The target is an AraC family transcriptional regulator from Enterobacterales, possibly a single domain of it.

Target sequence: MRRMFLRYTGKTPKEYYLDARLDLALSLLKQQGNSVGEVADTLNFFDSFHFSKAFKHKFGYAPSAVLKNTDQHPTDASPHN

Starting antibody Fv, with VH and VL each numbered sequentially: VH: QVQLQQSGGGLVQPGGSMKIFCAASGFDLDDNAIDWVRQSPEKGLEWVAEIYFMNGTPETYYAESVKGRFTITRDDSKSRMSLQMNSLRAEDTGIYYCSGFEGFTSYWGQGTTVTVSS VL: DIQLTQTPLSLPVSLGDQASISCRSSQSLNYRNGRAFLHWYLQKPGQSPKLLIYKVSNRASGVPDRFSGSGSGTDFTLKISSVEAEDLGVYFCSQGKTDRTFGGGTKLEIK

This is the structural model for those sequences.
């Protein structure tokens, strides 16, 4: 199972799980009413400090940038924590 | 069994440099962060830096008090990381811990003492 | 930068006493659902810190029932219902909302 998982996904189960959690995080942040901390808690991150770093590593912008874009029509707002 | 084994440290003059190490066993670096946290009598526990791995690509983060002076590097073949500390100051004196998490299970190295004194 | 202030700095006790340690933050640690990333560590003499309580009230693996955490917003408390000799050491609170910071510590020691 682990060896087949690596061949299918190109990742260990742990890497795939983290990668999937961050994809779900992006989806949850796009929904109205979710905060960075709520998403980090729901997805079992140790805290929002570590969550935000993992998220920014994968997507290139902080989770707070998703909330700003979701809550209002995008202008030239810059990503930030 | 997860272990974070630390080595290095000692006495260094202000303005000097030092490298300290953290070796991980039983801990998968490819999905985890390793933090450096230091402890001193004046400031207590202070987050210093983090190295984070995803898909074998590391990224590093530093507290403002050490940015530009401290650098985390890794040795992928040994699951070992180092903290290179340059332009050391008296206020950098303390016990340096490496620390990691798997979910809400926390792992800490035994600590490495760095003393910056004339 | 979120500052954590612990009181008392030193807490002398007799074995079997209840102990209570306070952690106050300079700003609310709550995220919107009323939960907070506020953690407690115990550092025994000559050892590194060990996670004791995570997210206010959850005991880490292997932590006895005599430890409990509570609080919200800016005010958090760690309680030990009946102090044992192995509980002696320094307790630190920690938070990870926007930065990662630690309280100054509370030394639990025998009278």
């Amino acid at each position: 199972m682990r060896r087949m998982f690596l061949r299918y996904t190109g990742k260990t189960p742990k890497e795939y799980y983290l990668d999937a959690r961050l994809d779900l995080a992006l989806s949850l942040l796009k929904q109205q009413g979710n905060s960075v901390g709520e998403v980090a808690d729901t997805l079992n991150f140790f805290d929002s400090f570590h969550f935000s770093k993992a998220f920014k590593h994968k997507f290139g912008y902080a989770p707070s940038a998703v909330l700003k874009n979701t809550d209002q029509h995008p202008t030239d707002a810059s990503p930030h924590n | 069994q997860v272990q974070l084994q630390q080595s290095g440290g000692g006495l260094v003059q202000p303005g000097g440099s030092m490298k300290i190490f953290c070796a991980a066993s039983g801990f998968d670096l490819d999905d985890n962060a390793i933090d450096w946290v230091r402890q001193s009598p004046e400031k207590g526990l202070e987050w210093v830096a983090e190295i984070y791995f995803m898909n074998g690509t590391p990224e590093t983060y530093y507290a403002e008090s050490v940015k530009g002076r401290f650098t985390i590097t890794r040795d992928d073949s040994k699951s070992r990381m180092s903290l290179q500390m340059n332009s050391l100051r008296a206020e950098d004196t303390g016990i340096y811990y490496c620390s990691g998490f798997e979910g809400f299970t926390s792992y800490w190295g035994q600590g490495t003492t760095v003393t910056v004194s004339s | 930068d979120i500052q954590l202030t612990q009181t008392p700095l030193s807490l002398p006790v007799s074995l079997g006493d209840q102990a209570s340690i306070s952690c106050r933050s300079s700003q609310s640690l709550n995220y919107r659902n009323g939960r907070a990333f506020l953690h407690w560590y115990l550092q025994k003499p000559g050892q590194s810190p060990k996670l004791l309580i995570y997210k206010v009230s959850n005991r880490a693996s292997g932590v006895p029932d005599r430890f409990s955490g509570s609080g919200s917003g800016t005010d958090f408390t760690l309680k030990i219902s009946s102090v044992e000799a192995e509980d002696l050491g320094v307790y630190f609170c920690s938070q990870g909302k926007t930065d990662r910071t630690f309280g100054g510590g509370t030394k639990l020691e025998i009278k």

Everything said here about structures and binding comes from computational prediction, not measurement.

The first mutant, VH Asp35→Tyr, is predicted to be neutral. The aspartate hydrogen-bonds to target His50, whereas the tyrosine only grazes it. VH Tyr52 moves against His50 and VL Arg100 gains a salt bridge to target Asp47, which may offset the loss. The starting design remains the reference.

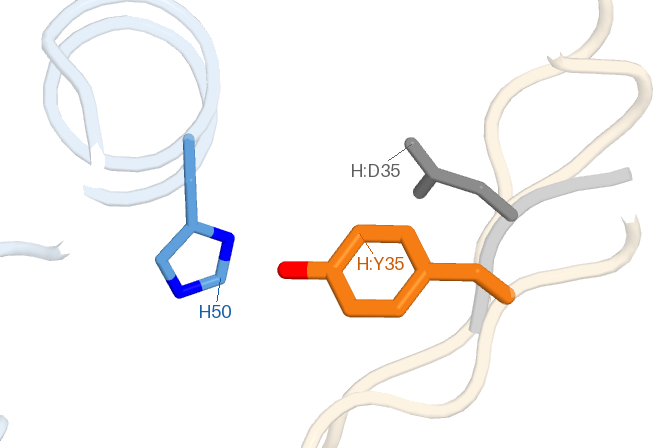
VH Asp35→Tyr beside target His50, with the old side chain in gray, the new one in orange and the target in blue. The close-ups each come from a single predicted structure, whose polar contacts are dashed; the text goes by what most predictions agree on, which may be fewer bonds.

VH Phe104→His is predicted to be tolerated, without benefit, and is not kept. The phenylalanine lies against target Asn44, Phe45 and Phe46, while the more polar histidine just brushes Asn44. VL Leu51 now contacts Phe46, perhaps making up for the lost hydrophobic cover.

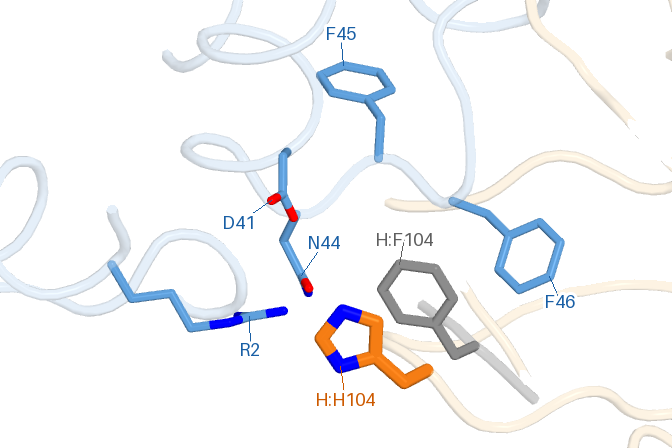
VH Phe104→His with target Asn44, Phe45 and Phe46.

With VL Gly96→Ala, predicted binding is weaker, so the glycine stays. Its backbone hydrogen-bonds to the backbone of target Ser48 and Phe49. The mutant cannot be placed reliably on the target, but such a close approach plausibly leaves no room for a methyl group.

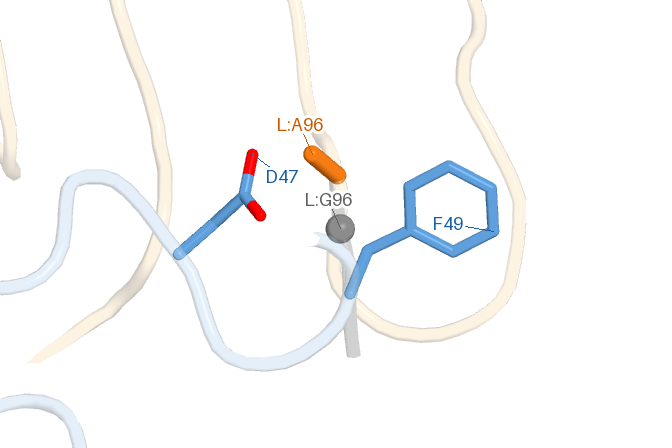
VL Gly96→Ala with target Asp47 and Phe49.

VL Arg32→Tyr leaves predicted binding about level and is set aside. The arginine touches target Gly33 and Glu38 and hydrogen-bonds to the Gly33 backbone. The tyrosine retains only the Glu38 contact, while VL Tyr31 gains a backbone hydrogen bond to target Ser35. The link to Gly33 appears dispensable.

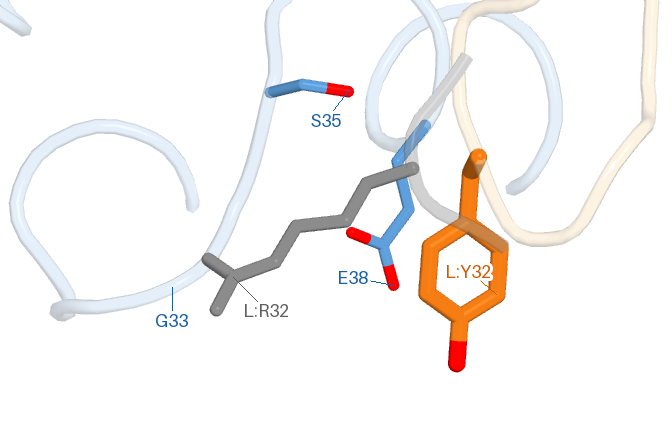
VL Arg32→Tyr with target Gly33, Ser35 and Glu38.

The modelled interface improves with VH Met54→Leu. Both side chains sit against target Leu22, His57 and Lys58, but leucine trades a contact with Asp19 for one with Leu18. A branched, less flexible hydrophobe probably fits these helical leucines better. Charge repulsion between VH Asp31 and target Glu15 also disappears. This mutant becomes the reference.

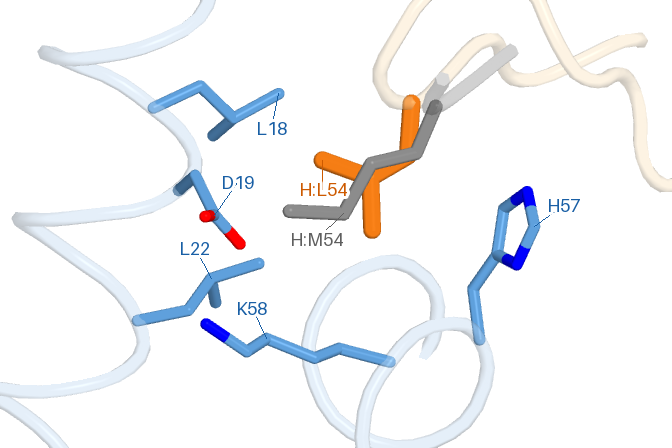
VH Met54→Leu among target Leu18, Asp19, Leu22, His57 and Lys58.

At the same position, VH Leu54→Ser brings a large predicted loss, and leucine is retained. No dependable binding arrangement emerges. Serine is likely too small and polar to cover target Leu18 and Leu22, whereas methionine and leucine both offer nonpolar bulk.

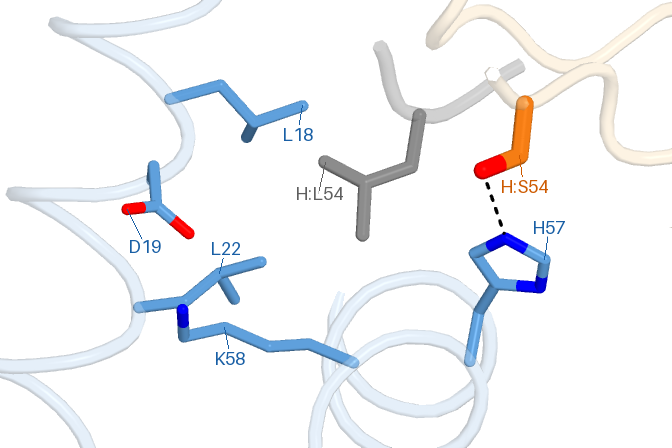
VH Leu54→Ser with target Leu18, Leu22, His57 and Lys58.

VL Arg32→Lys is predicted to be advantageous and joins VH Leu54 in the reference. The arginine, by now engaging only target Gly33, gives way to a lysine resting against Glu38. Elsewhere, VH Tyr52 gains contact with target Lys53 and a backbone hydrogen bond to His57, and VL Leu51 meets target Phe46. Tyrosine also reached Glu38 without benefit, so a positive charge beside that acid may matter, although no salt bridge is modelled.

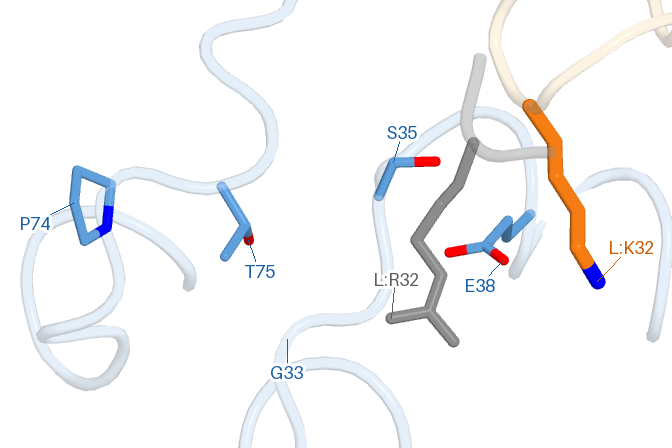
VL Arg32→Lys with target Gly33, Ser35 and Glu38.

VH Pro58→Ala is predicted to be damaging and is dropped. Either residue makes only glancing contact with target His57, so the effect is probably indirect. Proline may hold CDR-H2 in shape: without it, VH Tyr52 loses its new links to target Lys53 and His57.

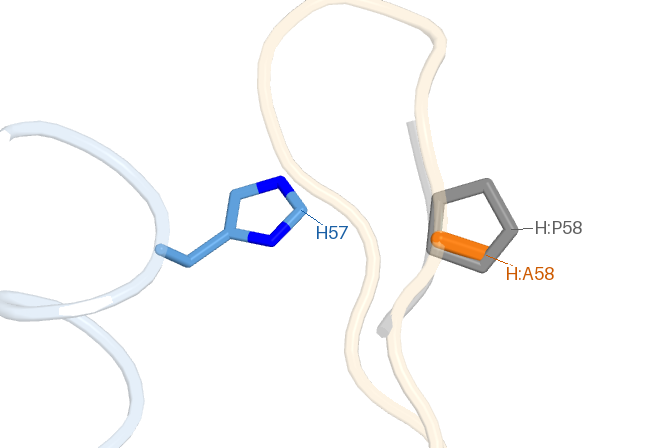
VH Pro58→Ala near target His57.

The modelled interface deteriorates with VH Asp31→Gly, leaving the reference as it is. The aspartate lies along target Lys14, Glu15 and Leu18 and hydrogen-bonds to the Glu15 backbone, while glycine merely skims Glu15 and Leu18. VH Leu54 also loses target Leu22, suggesting that the aspartate helps seat the neighbouring loop.

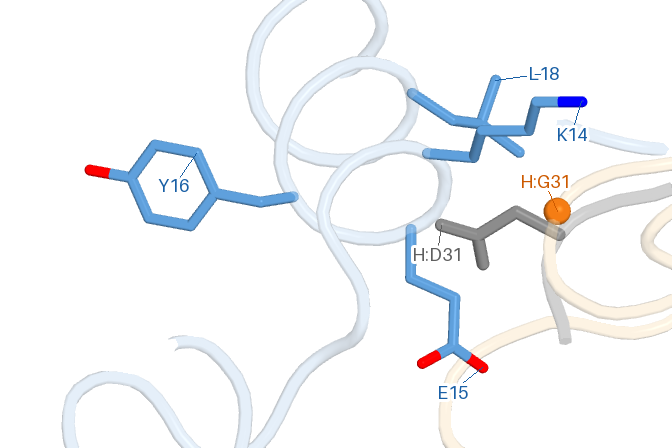
VH Asp31→Gly with target Lys14, Glu15 and Leu18.

For VL Lys55→Phe, predicted binding is much weaker, and the lysine stays. It forms a salt bridge with target Asp41, which an uncharged ring cannot replace. The mutant's position on the target is uncertain, but losing that charge pair is a likely cause.

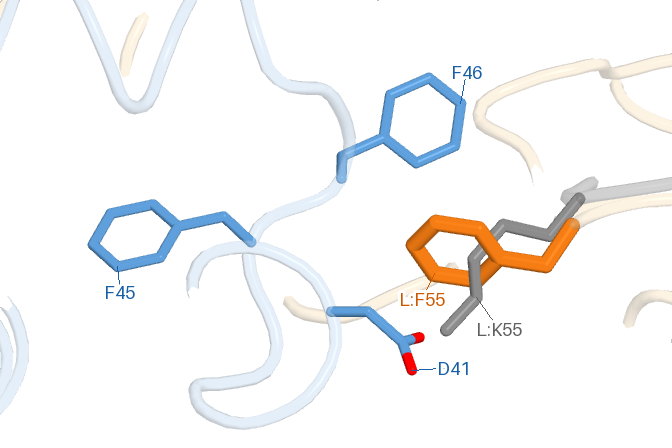
VL Lys55→Phe with target Asp41, Phe45 and Phe46.

VH Asp30→Thr gives a predicted gain and is carried into the reference. The aspartate presses against target Glu15, bringing like charges together, whereas the threonine has no consistent contact with the target. Since no contacts are gained elsewhere, relief of repulsion is the simplest explanation.

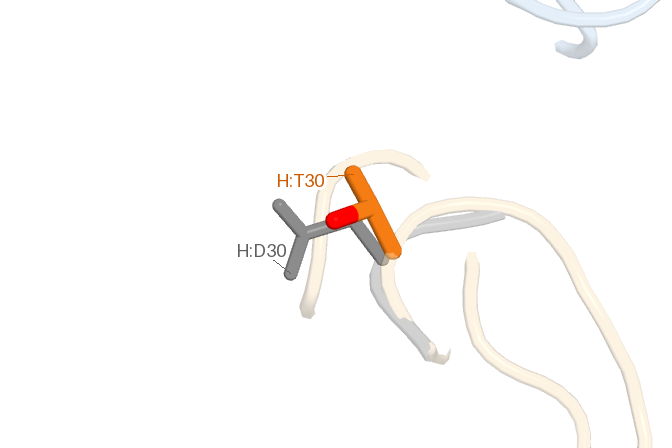
VH Asp30→Thr, with the old binder overlaid on the new pose and no target residue near enough to draw.

VH Tyr52→His is predicted to be neutral and is not adopted. The tyrosine spans target His50, Lys53 and Ala54, with a backbone hydrogen bond to His57. The smaller histidine keeps Ala54, and both touches and hydrogen-bonds to His57. Either polar aromatic ring seems able to serve along this helix.

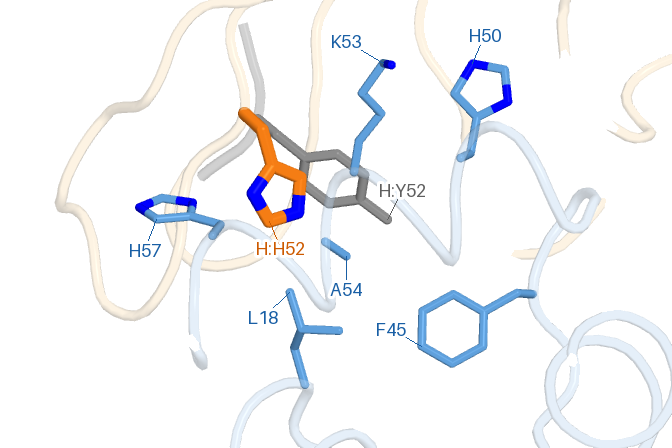
VH Tyr52→His with target His50, Lys53, Ala54 and His57.

VH Phe53→Ile is predicted to be strongly deleterious, so phenylalanine remains. It only brushes target Leu18 and His57, and isoleucine makes no lasting contact. VH Tyr52 loses its backbone hydrogen bond to His57, but the contacts do not explain so large an effect. The ring may support the loop's conformation.

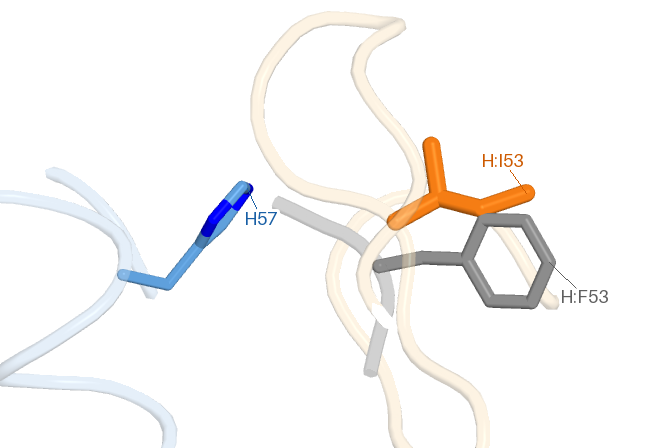
VH Phe53→Ile near target His57.

VH Phe101→Leu is predicted to be tolerated but does not displace the reference. Leucine preserves the contacts with target Phe46 and His50, suggesting that nonpolar bulk matters more here than aromaticity. VH Asp35 and VH Glu50 lose their hydrogen bonds to His50, while VL His39 gains one to target Asp47.

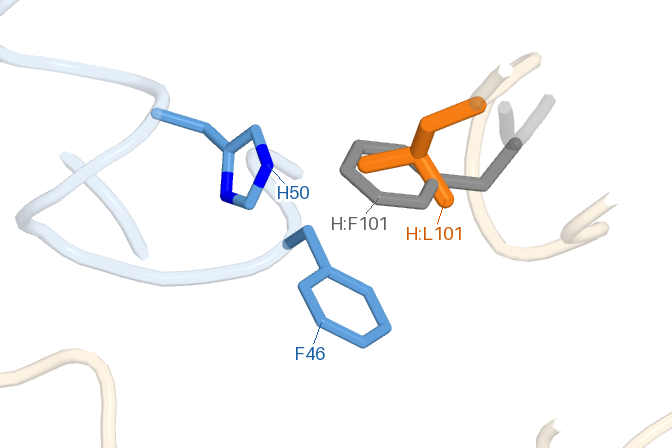
VH Phe101→Leu with target Phe46 and His50.

Predicted binding is weaker with VH Gly103→Lys, which is not kept. The glycine lightly touches target Phe46, and the lysine finds no stable partner. VH Asp35 loses target His50 and VH Asp31 loses target Leu18. A long side chain may disturb CDR-H3, though the contacts leave the cause open.

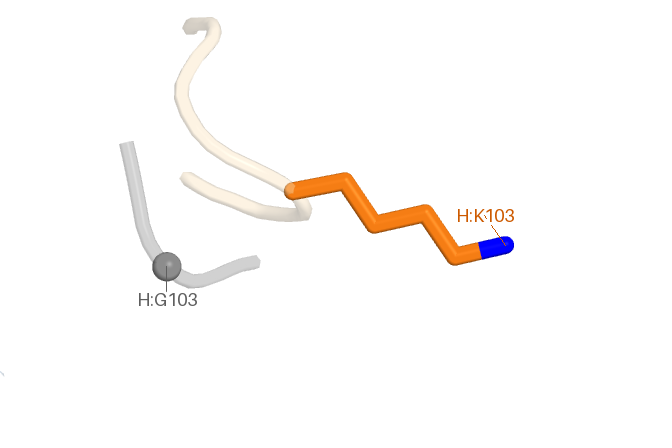
VH Gly103→Lys, with the old binder overlaid on the new pose and no target residue within drawing range.

VH Asn32→Val produces a predicted loss and is also dropped. The asparagine has no regular target contact, and valine only grazes target Lys14. VH Asp28 and VH Thr30 gain backbone hydrogen bonds to Lys14, but VH Asp35 loses target His50 and VH Trp47 loses target Phe49. The binder may be shifting toward the edge of the site at the expense of its centre.

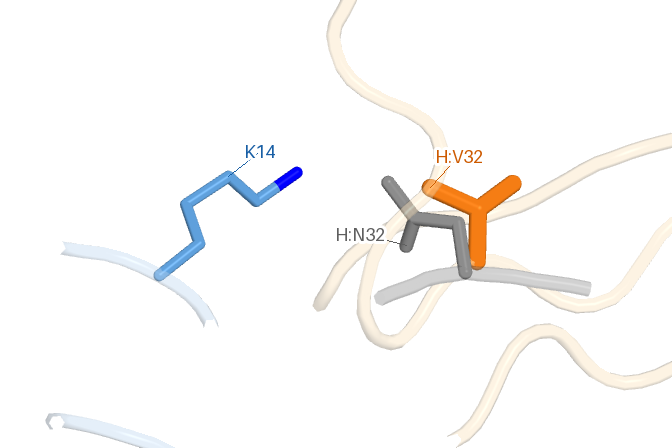
VH Asn32→Val near target Lys14, with the old binder overlaid on the new pose.

The best design overall combines VH Met54→Leu, VL Arg32→Lys and VH Asp30→Thr. Its predicted binding is much stronger than that of the starting design, and its modelled interface carries moderate confidence.

Final sequences: VH: QVQLQQSGGGLVQPGGSMKIFCAASGFDLTDNAIDWVRQSPEKGLEWVAEIYFLNGTPETYYAESVKGRFTITRDDSKSRMSLQMNSLRAEDTGIYYCSGFEGFTSYWGQGTTVTVSS VL: DIQLTQTPLSLPVSLGDQASISCRSSQSLNYKNGRAFLHWYLQKPGQSPKLLIYKVSNRASGVPDRFSGSGSGTDFTLKISSVEAEDLGVYFCSQGKTDRTFGGGTKLEIK

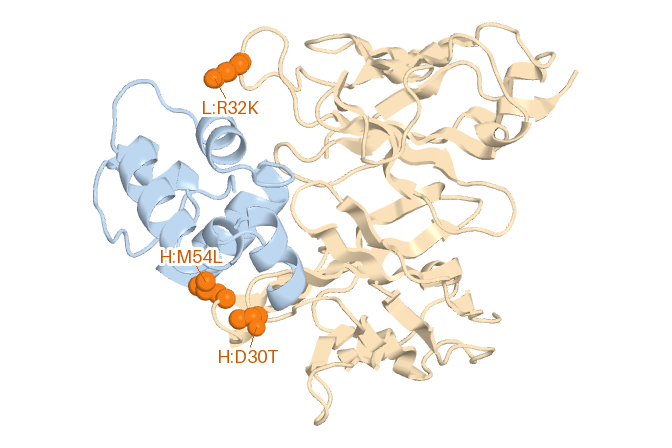
The whole final complex, with the target in pale blue, the binder in pale orange and the side chains that differ from the start as orange spheres.

Against this target, the predictions favor nonpolar cover in two places. Target Leu18 and Leu22 call for a sizeable hydrophobe at VH 54, with leucine the best of those tried. Target Phe46 and His50 take phenylalanine or leucine at VH 101, and VL Phe37 adds broad, though untested, contact around Phe46. Between these areas, tyrosine or histidine at VH 52 suits the helix bearing target Ala54 and His57.

The acidic face of the target favors positive partners: lysine at VL 55 for Asp41, which VL Arg35 and VL Tyr31 also engage, and lysine at VL 32 beside Glu38. Near target Glu15, uncharged threonine is preferred to aspartate at VH 30, while aspartate fares better than glycine at VH 31.

The predictions argue against a small polar residue at VH 54, loss of the charge at VL 55, and added bulk at VL Gly96, where the backbone meets target Ser48 and Phe49. They also favor keeping VH Asn32, VH Phe53, VH Pro58 and VH Gly103, which make little contact themselves but may shape the loops that do.